# Side-chain replacements in a minibinder against a restriction endonuclease type IV Mrr domain-containing protein

Target sequence: MRNTLSYEEISDGTHFEELVAAYFRDIKEDKNNNISNVDLIQNGIGSDGGVDILIDFSISDDIKIFKRRWIVQCKFWDKNIPASAINTINIPTLIHSYKASGYLLICKSNPTETVTKLFTRLNDECRYNYHYEYWDGRQFLQKLKIRRSLFEVFFPDYNEFLTSKLPTQ

Starting binder: SDYSPLDQDERFDVVDMAIDRQGLGLSPPLADLRARMRAAGSDAEHMALFLQAMAEVMREGRENRARQARQ

Folding the sequences together gives this model.
Amino acid sequence: MRNTLSYEEISDGTHFEELVAAYFRDIKEDKNNNISNVDLIQNGIGSDGGVDILIDFSISDDIKIFKRRWIVQCKFWDKNIPASAINTINIPTLIHSYKASGYLLICKSNPTETVTKLFTRLNDECRYNYHYEYWDGRQFLQKLKIRRSLFEVFFPDYNEFLTSKLPTQ
Amino acid sequence: SDYSPLDQDERFDVVDMAIDRQGLGLSPPLADLRARMRAAGSDAEHMALFLQAMAEVMREGRENRARQARQ
């Protein structure tokens, strides 16, 4: 019985992408945000290159509902994510062509220093008010810890561990 | 059950799972205990409130089953 939340129950990159999509669908149920809807388009085909998930958040400022679009790239690699893994994709051009506001890299491991420095530089330029963010594997696991609805489907052994803590009646 | 390996996030998950298993909604007493857990200033306080929440879930579950048995 698995007693820690970990990526050992995630089988491959496709499964990881499904987990990420499920995470974002679950966050619209949070009471403490202004997100009224989350629309996802999952690009399982690399025809567009560098876009695994396209997310449209519907956000209200009490005057109007606005859409805020994020491009999400998922990397389920054991090794750190090098710049070459994302530099073959012209990230600012992708943001522009999809009329998005930002790009989010989510990975099982960590981005390399080259990647983090690239994102810092791109954010500092602020030319089109584009945002470049990453979640490393530890950060994403921390976010998943409070997403109980995902455990039965994506983390069945961990779910059994937690269930074993429930009184029998 | 041994709750010592659970961190604070996991304690919230276990409370919510227990509520669902008992067929309950979030009652005012349970909502209050969950809010107090969220505001706890120490892990010892968080654990104490968690145990109170689990006891309350089981109390409400027994009452709910007794009520349905009278139907």

All structures and outcomes here came from computational prediction, and none was measured in an assay.

## R21T

Binder R21, in helix 1, rested against target L166. The R21T variant was predicted to be a much weaker binder than the starting design, which remained the template. It could not be placed reliably on the target. Threonine is short, beta-branched and a poor helix former, so it may have lost the reach to L166 or unsettled the helix.

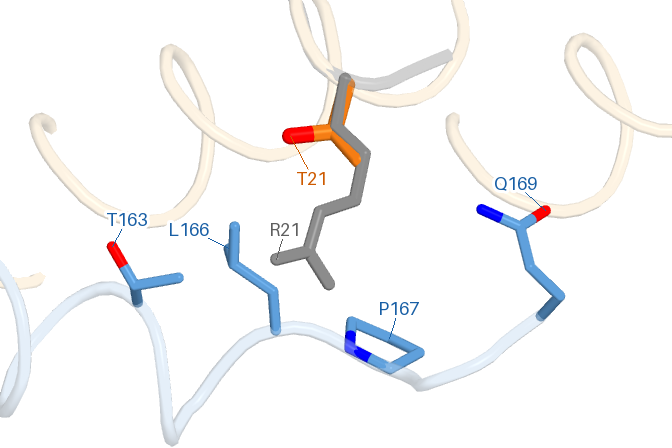
R21T overlaid on the template's pose near target T163, L166, P167 and Q169, with the old side chain gray, the new one orange and target residues blue. Each close-up shows one of several predicted models, with close polar atoms joined by dashes; the text follows the consensus of the predictions, so the two can differ.

## D16E+M17E

Further back along helix 1, binder D16 touched target R148, while M17 lay against target R148, L162, T163 and L166. In the computational screen, D16E+M17E weakened predicted binding sharply and was dropped. No dependable complex emerged. A carboxylate facing two leucines seemed the likelier problem, though this variant could not separate the replacements.

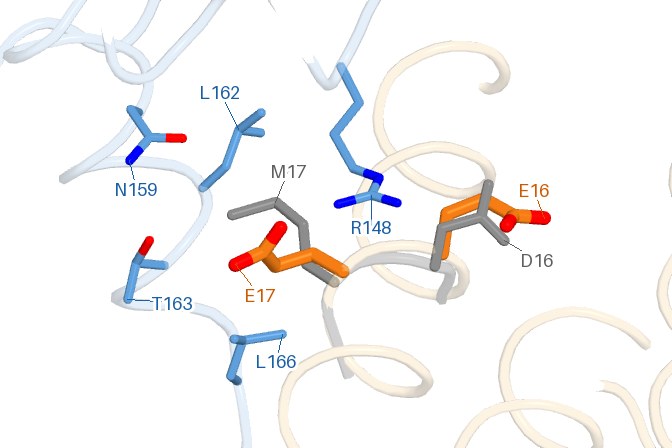
D16E+M17E overlaid on the template's pose near target R148, L162, T163 and L166.

## Y3W

Binder Y3, in the N-terminal loop, leaned on target K165 and hydrogen-bonded to its backbone. Taken on its own, Y3W appeared binding-neutral in the model, so tyrosine stayed. Tryptophan kept the hydrogen bond but packed against target P167 instead, and binder V14 lost touch with K165. The gains and losses may have cancelled.

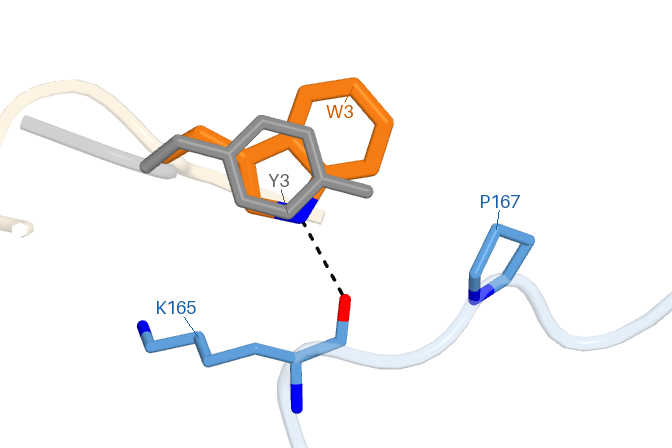
Y3W beside target K165 and P167.

## M17Q

This replacement changed only binder M17, the neighbor of target R148, L162, T163 and L166. The binder bearing M17Q was predicted to engage the target far less tightly than the template and was discarded. Its binding pose was uncertain. Glutamine is close to methionine in length, which suggested that the leucine patch needed a nonpolar partner.

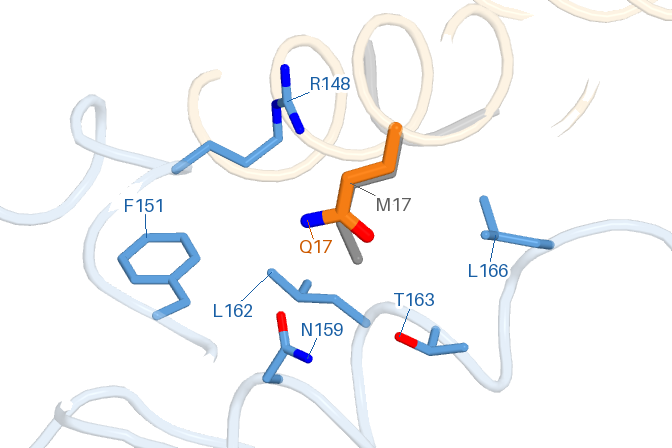
M17Q overlaid on the template's pose near target R148, L162, T163 and L166.

## A18P

Binder A18, in helix 1, only grazed target L166. The A18P variant was a much weaker predicted binder, leaving the template unchanged. The model found no convincing placement. Proline lacks the backbone NH needed for helical hydrogen bonding, so it probably distorted the segment carrying binder M17 and R21.

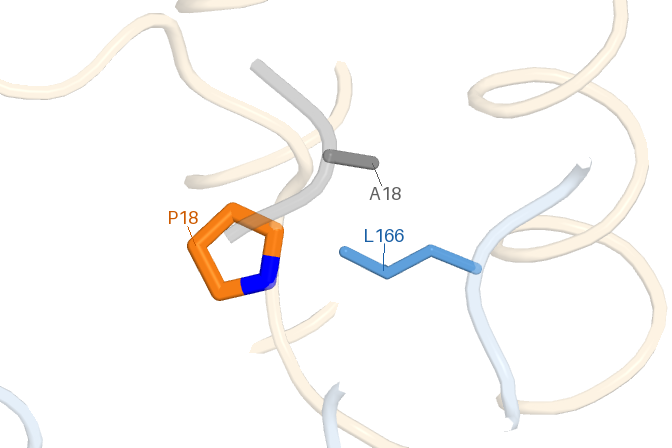
A18P overlaid on the template's pose near target L166.

## D13N

Binder D13, in helix 1, sat against target R148. D13N was predicted to strengthen binding greatly, and this variant became the template. Asparagine stayed against R148 and added a hydrogen bond to the backbone of target K145. An acid might seem the natural partner for arginine, but D13 had formed no salt bridge there. Removing a charge that was costly to bury near the target backbone may have mattered more than the new bond.

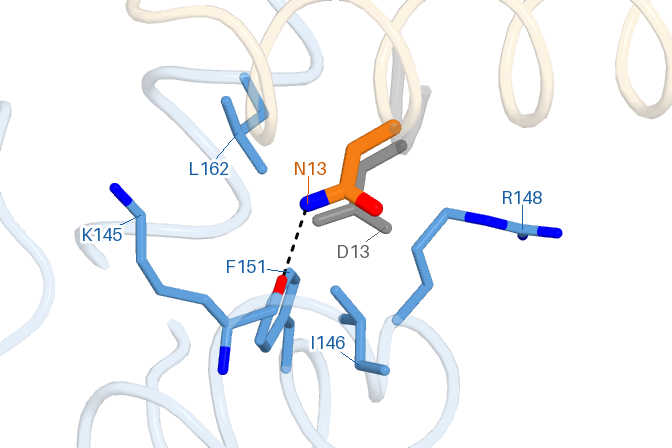
D13N among target K145, I146, R148, F151 and L162.

## S1Q+D7Y

In the binder's N-terminal loop, S1 touched target K165 and hydrogen-bonded to its backbone, while D7 had formed a salt bridge with target K145 in the starting design. Together, S1Q+D7Y appeared to disfavor binding strongly in the prediction, and neither was kept. The complex was too uncertain to read contacts from. Losing an acid near K145 was a plausible cause, but S1Q could also have contributed.

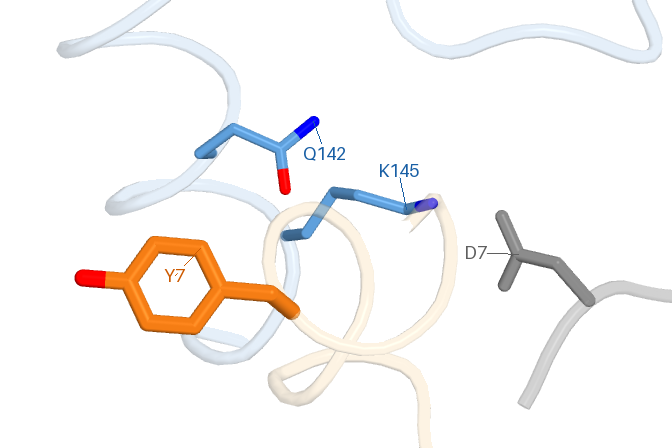
D7Y overlaid on the template's pose near target Q142 and K145.

## D9Y+V14Y

In helix 1, binder D9 brushed target Q142, K145 and I146, and V14 packed against target K165. The binder bearing D9Y+V14Y was modelled as engaging the target far less tightly than the template, so it was set aside. No trustworthy pose was obtained. Either ring may have crowded the interface, and D9Y also removed a negative charge near K145.

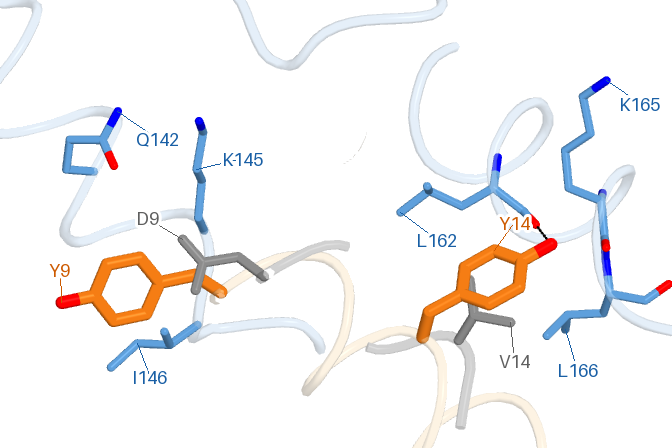
D9Y+V14Y with target Q142, K145, I146, L162, K165 and L166.

## E10R

Binder E10, in helix 1, hydrogen-bonded to target Y158 and lay against both Y158 and L162. The E10R variant was predicted to be far weaker than the template and was not carried forward. Its position on the target was unresolved. Arginine cannot accept a hydrogen bond as a carboxylate does, and its positive charge was probably unwelcome near target K145.

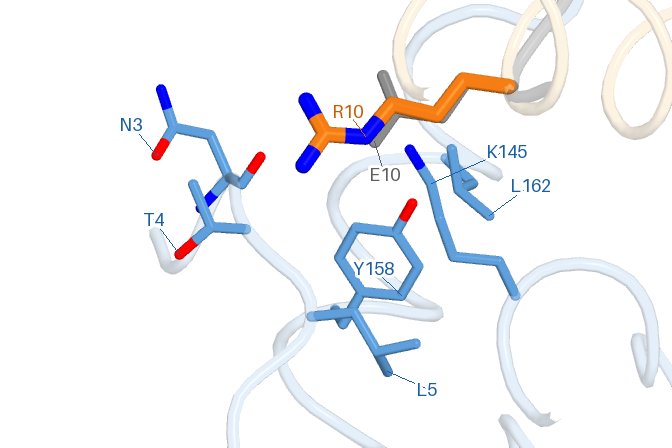
E10R overlaid on the template's pose near target K145, Y158 and L162.

## M17K

Binder M17 still spanned target R148, L162, T163 and L166. In the screen, M17K was predicted to weaken binding severely, so methionine stayed. Again there was no reliable complex. Acidic, neutral polar and basic side chains had now all fared poorly here, pointing to the loss of nonpolar packing as the likely common cause.

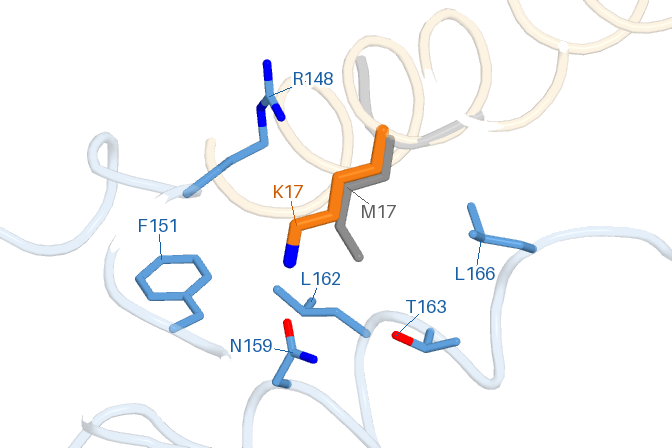
M17K overlaid on the template's pose near target R148, L162, T163 and L166.

## Q22M

Binder Q22, in helix 1, made only glancing contact with target Q169. By itself, Q22M appeared neutral for predicted binding and was not adopted. Methionine settled against target P167, but this contact at the edge of the interface probably buried too little surface to matter.

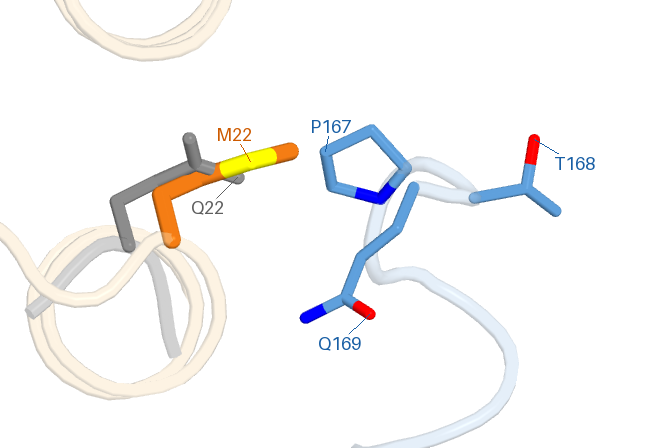
Q22M beside target P167, T168 and Q169.

## N13S

Binder N13 touched target R148 and hydrogen-bonded to the backbone of target K145. The binder bearing N13S was expected to engage the target about as tightly as the template, which kept its asparagine. Serine stayed against R148 but lost the hydrogen bond. Elsewhere, binder E10 picked up target K145, and binder R65 left target Q169. Since the bond proved dispensable in the model, the earlier gain more likely came from removing aspartate's charge.

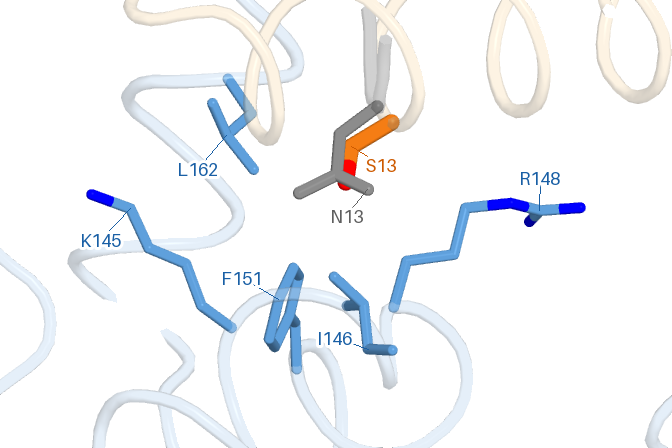
N13S among target K145, I146, R148, F151 and L162.

## R65D

Binder R65, in helix 3, rested on target Q169, the last residue of the chain. The R65D variant was essentially no different from the template in predicted binding, and arginine was retained. Aspartate made no consistent contact with the target. Tolerance of both a charge reversal and a lost contact suggested that this position contributed little.

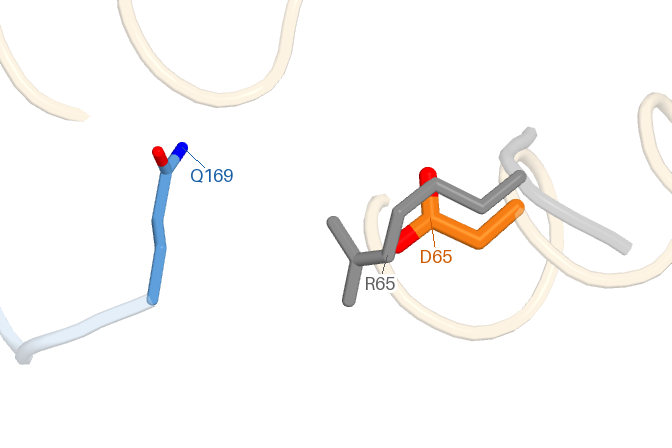
R65D near target Q169.

## Y3F

Binder Y3 still lay against target K165 and hydrogen-bonded to its backbone. Y3F was predicted to leave binding about unchanged, so the template stood. Phenylalanine kept the packing without the hydrogen bond, and the contact between binder R65 and target Q169 disappeared. With all three aromatic residues performing alike, the hydroxyl seemed optional.

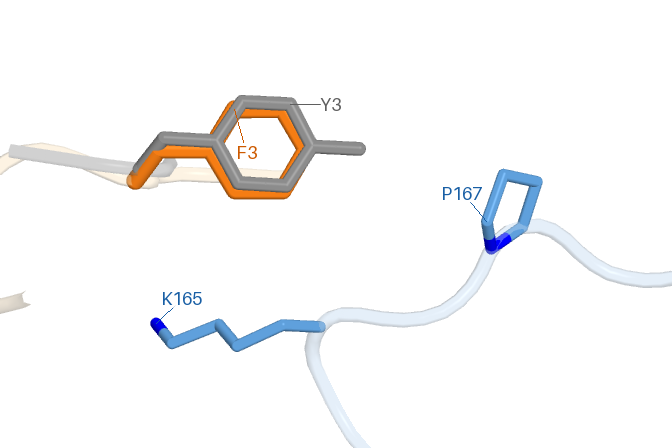
Y3F beside target K165 and P167.

## N13Y+M17Y

Binder N13 contacted target R148 and the K145 backbone, while M17, one turn along, covered target R148, L162, T163 and L166. As a pair, N13Y+M17Y appeared strongly unfavorable for predicted binding and was rejected.

Both tyrosines preserved the old contacts. Binder Y13 also reached target F151 and L162, and Y17 hydrogen-bonded to target N159, while binder R65 lost target Q169. These contacts did not explain the large drop. Two bulky rings may have strained the fit, but neither could be blamed individually.

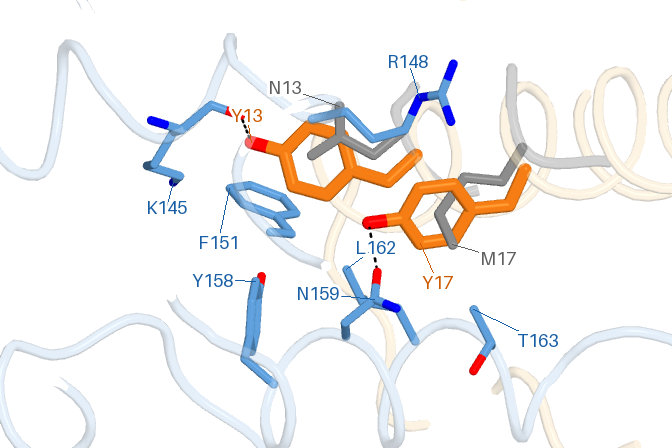
N13Y+M17Y among target K145, R148, F151, N159, L162 and T163.

## P5D

Binder P5, in the N-terminal loop, had only a marginal contact with target K165. The binder bearing P5D was predicted to engage the target more tightly than the template and took its place, now carrying D13N+P5D. Aspartate formed a salt bridge with K165 and packed against target F161. Target Q169 also switched partners, from binder R65 to M58. The new charge pair was the likeliest benefit, though removing proline may also have let the loop adjust.

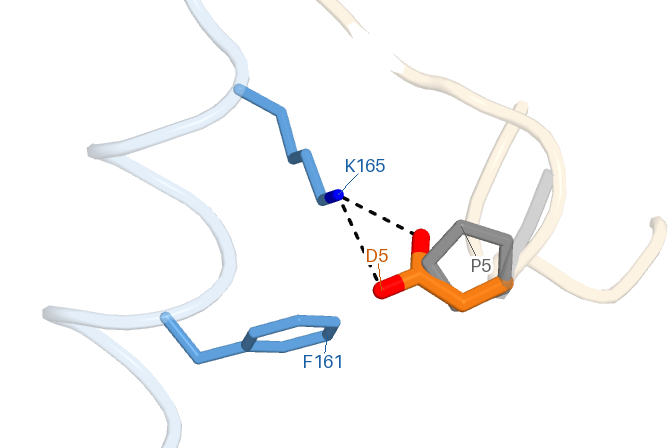
P5D beside target F161 and K165.

## R21Q

Binder R21 continued to lean on target L166. The R21Q variant matched the template fairly closely in predicted binding and was not kept. Glutamine maintained that contact and added a hydrogen bond to the backbone of target P167. Alongside R21T, tested on an earlier template, this suggested that a long, helix-friendly side chain mattered more than positive charge.

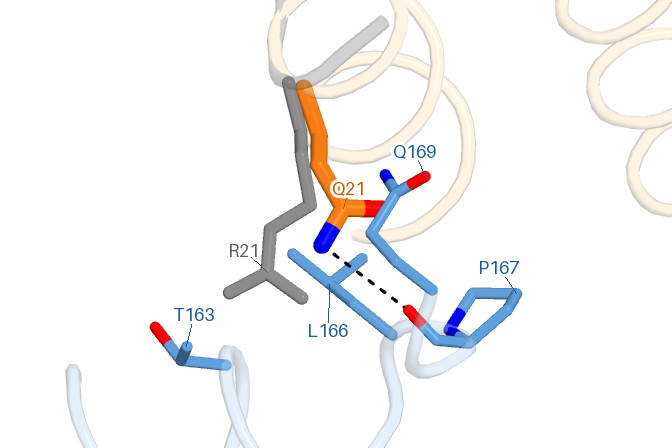
R21Q near target T163, L166, P167 and Q169.

## E10D+D16E

Binder E10 packed against target Y158 and L162 and hydrogen-bonded to Y158, while binder D16 touched target R148. In the screen, E10D+D16E was predicted to strengthen binding, and both replacements joined the template.

Each new acid kept its predecessor's contacts, and the differences appeared nearby. Binder N13 gained a hydrogen bond to target R148 and packing against target F151. Binder M17 lost target T163, and binder D20 lost its salt bridge with R148. Helix 1 may have settled a little differently, but neither replacement could be credited alone. The result also supported M17E as the main liability in D16E+M17E.

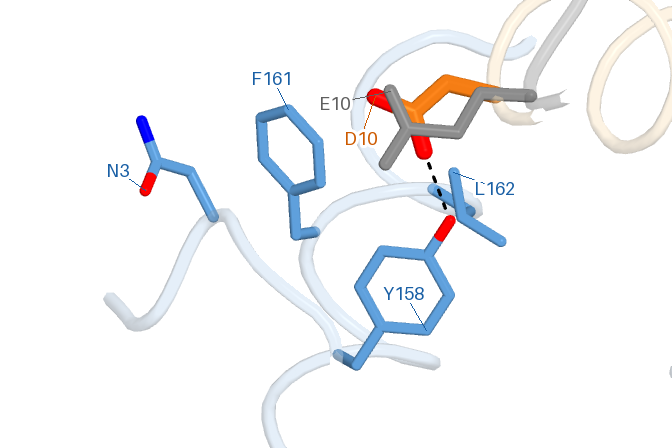
E10D near target N3, Y158, F161 and L162.

## The resulting design

The best design carried P5D+E10D+D13N+D16E. It was predicted to bind far more strongly than the starting binder, with a confidently modelled interface.

Final binder: SDYSDLDQDDRFNVVEMAIDRQGLGLSPPLADLRARMRAAGSDAEHMALFLQAMAEVMREGRENRARQARQ

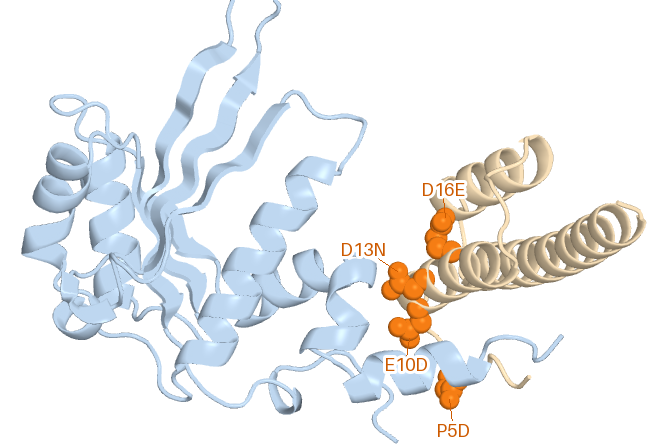
The final complex, with the target pale blue, the binder pale orange and the side chains that differ from the start as orange spheres.

## What the predictions favored against this target

The modelled interface rested mainly on binder helix 1 and the loop before it. The predictions favored a flexible nonpolar side chain at binder position 17, methionine being the best tested, against target L162 and L166. Position 13 suited a small, uncharged polar residue beside target K145 and R148. Position 21 accepted arginine or glutamine, both long enough to reach target L166.

Acids were favored at binder position 5, paired with target K165, and position 10, hydrogen-bonded to target Y158. The best design also held acids at position 9, bridging to target K145, and position 16, against target R148, though their individual value was not isolated. Any of the tested aromatic residues served at position 3. Binder M54 and M58 covered target P167 but were never varied, while positions 22 and 65 made little difference.

The predictions argued against polar or charged residues at binder position 17, aspartate at 13, arginine at 10, proline at 18 and threonine at 21. Every paired replacement that introduced tyrosine also fared poorly, even when it added contacts. Matching each side chain's charge and size to its immediate surroundings appeared to matter more than enlarging the interface.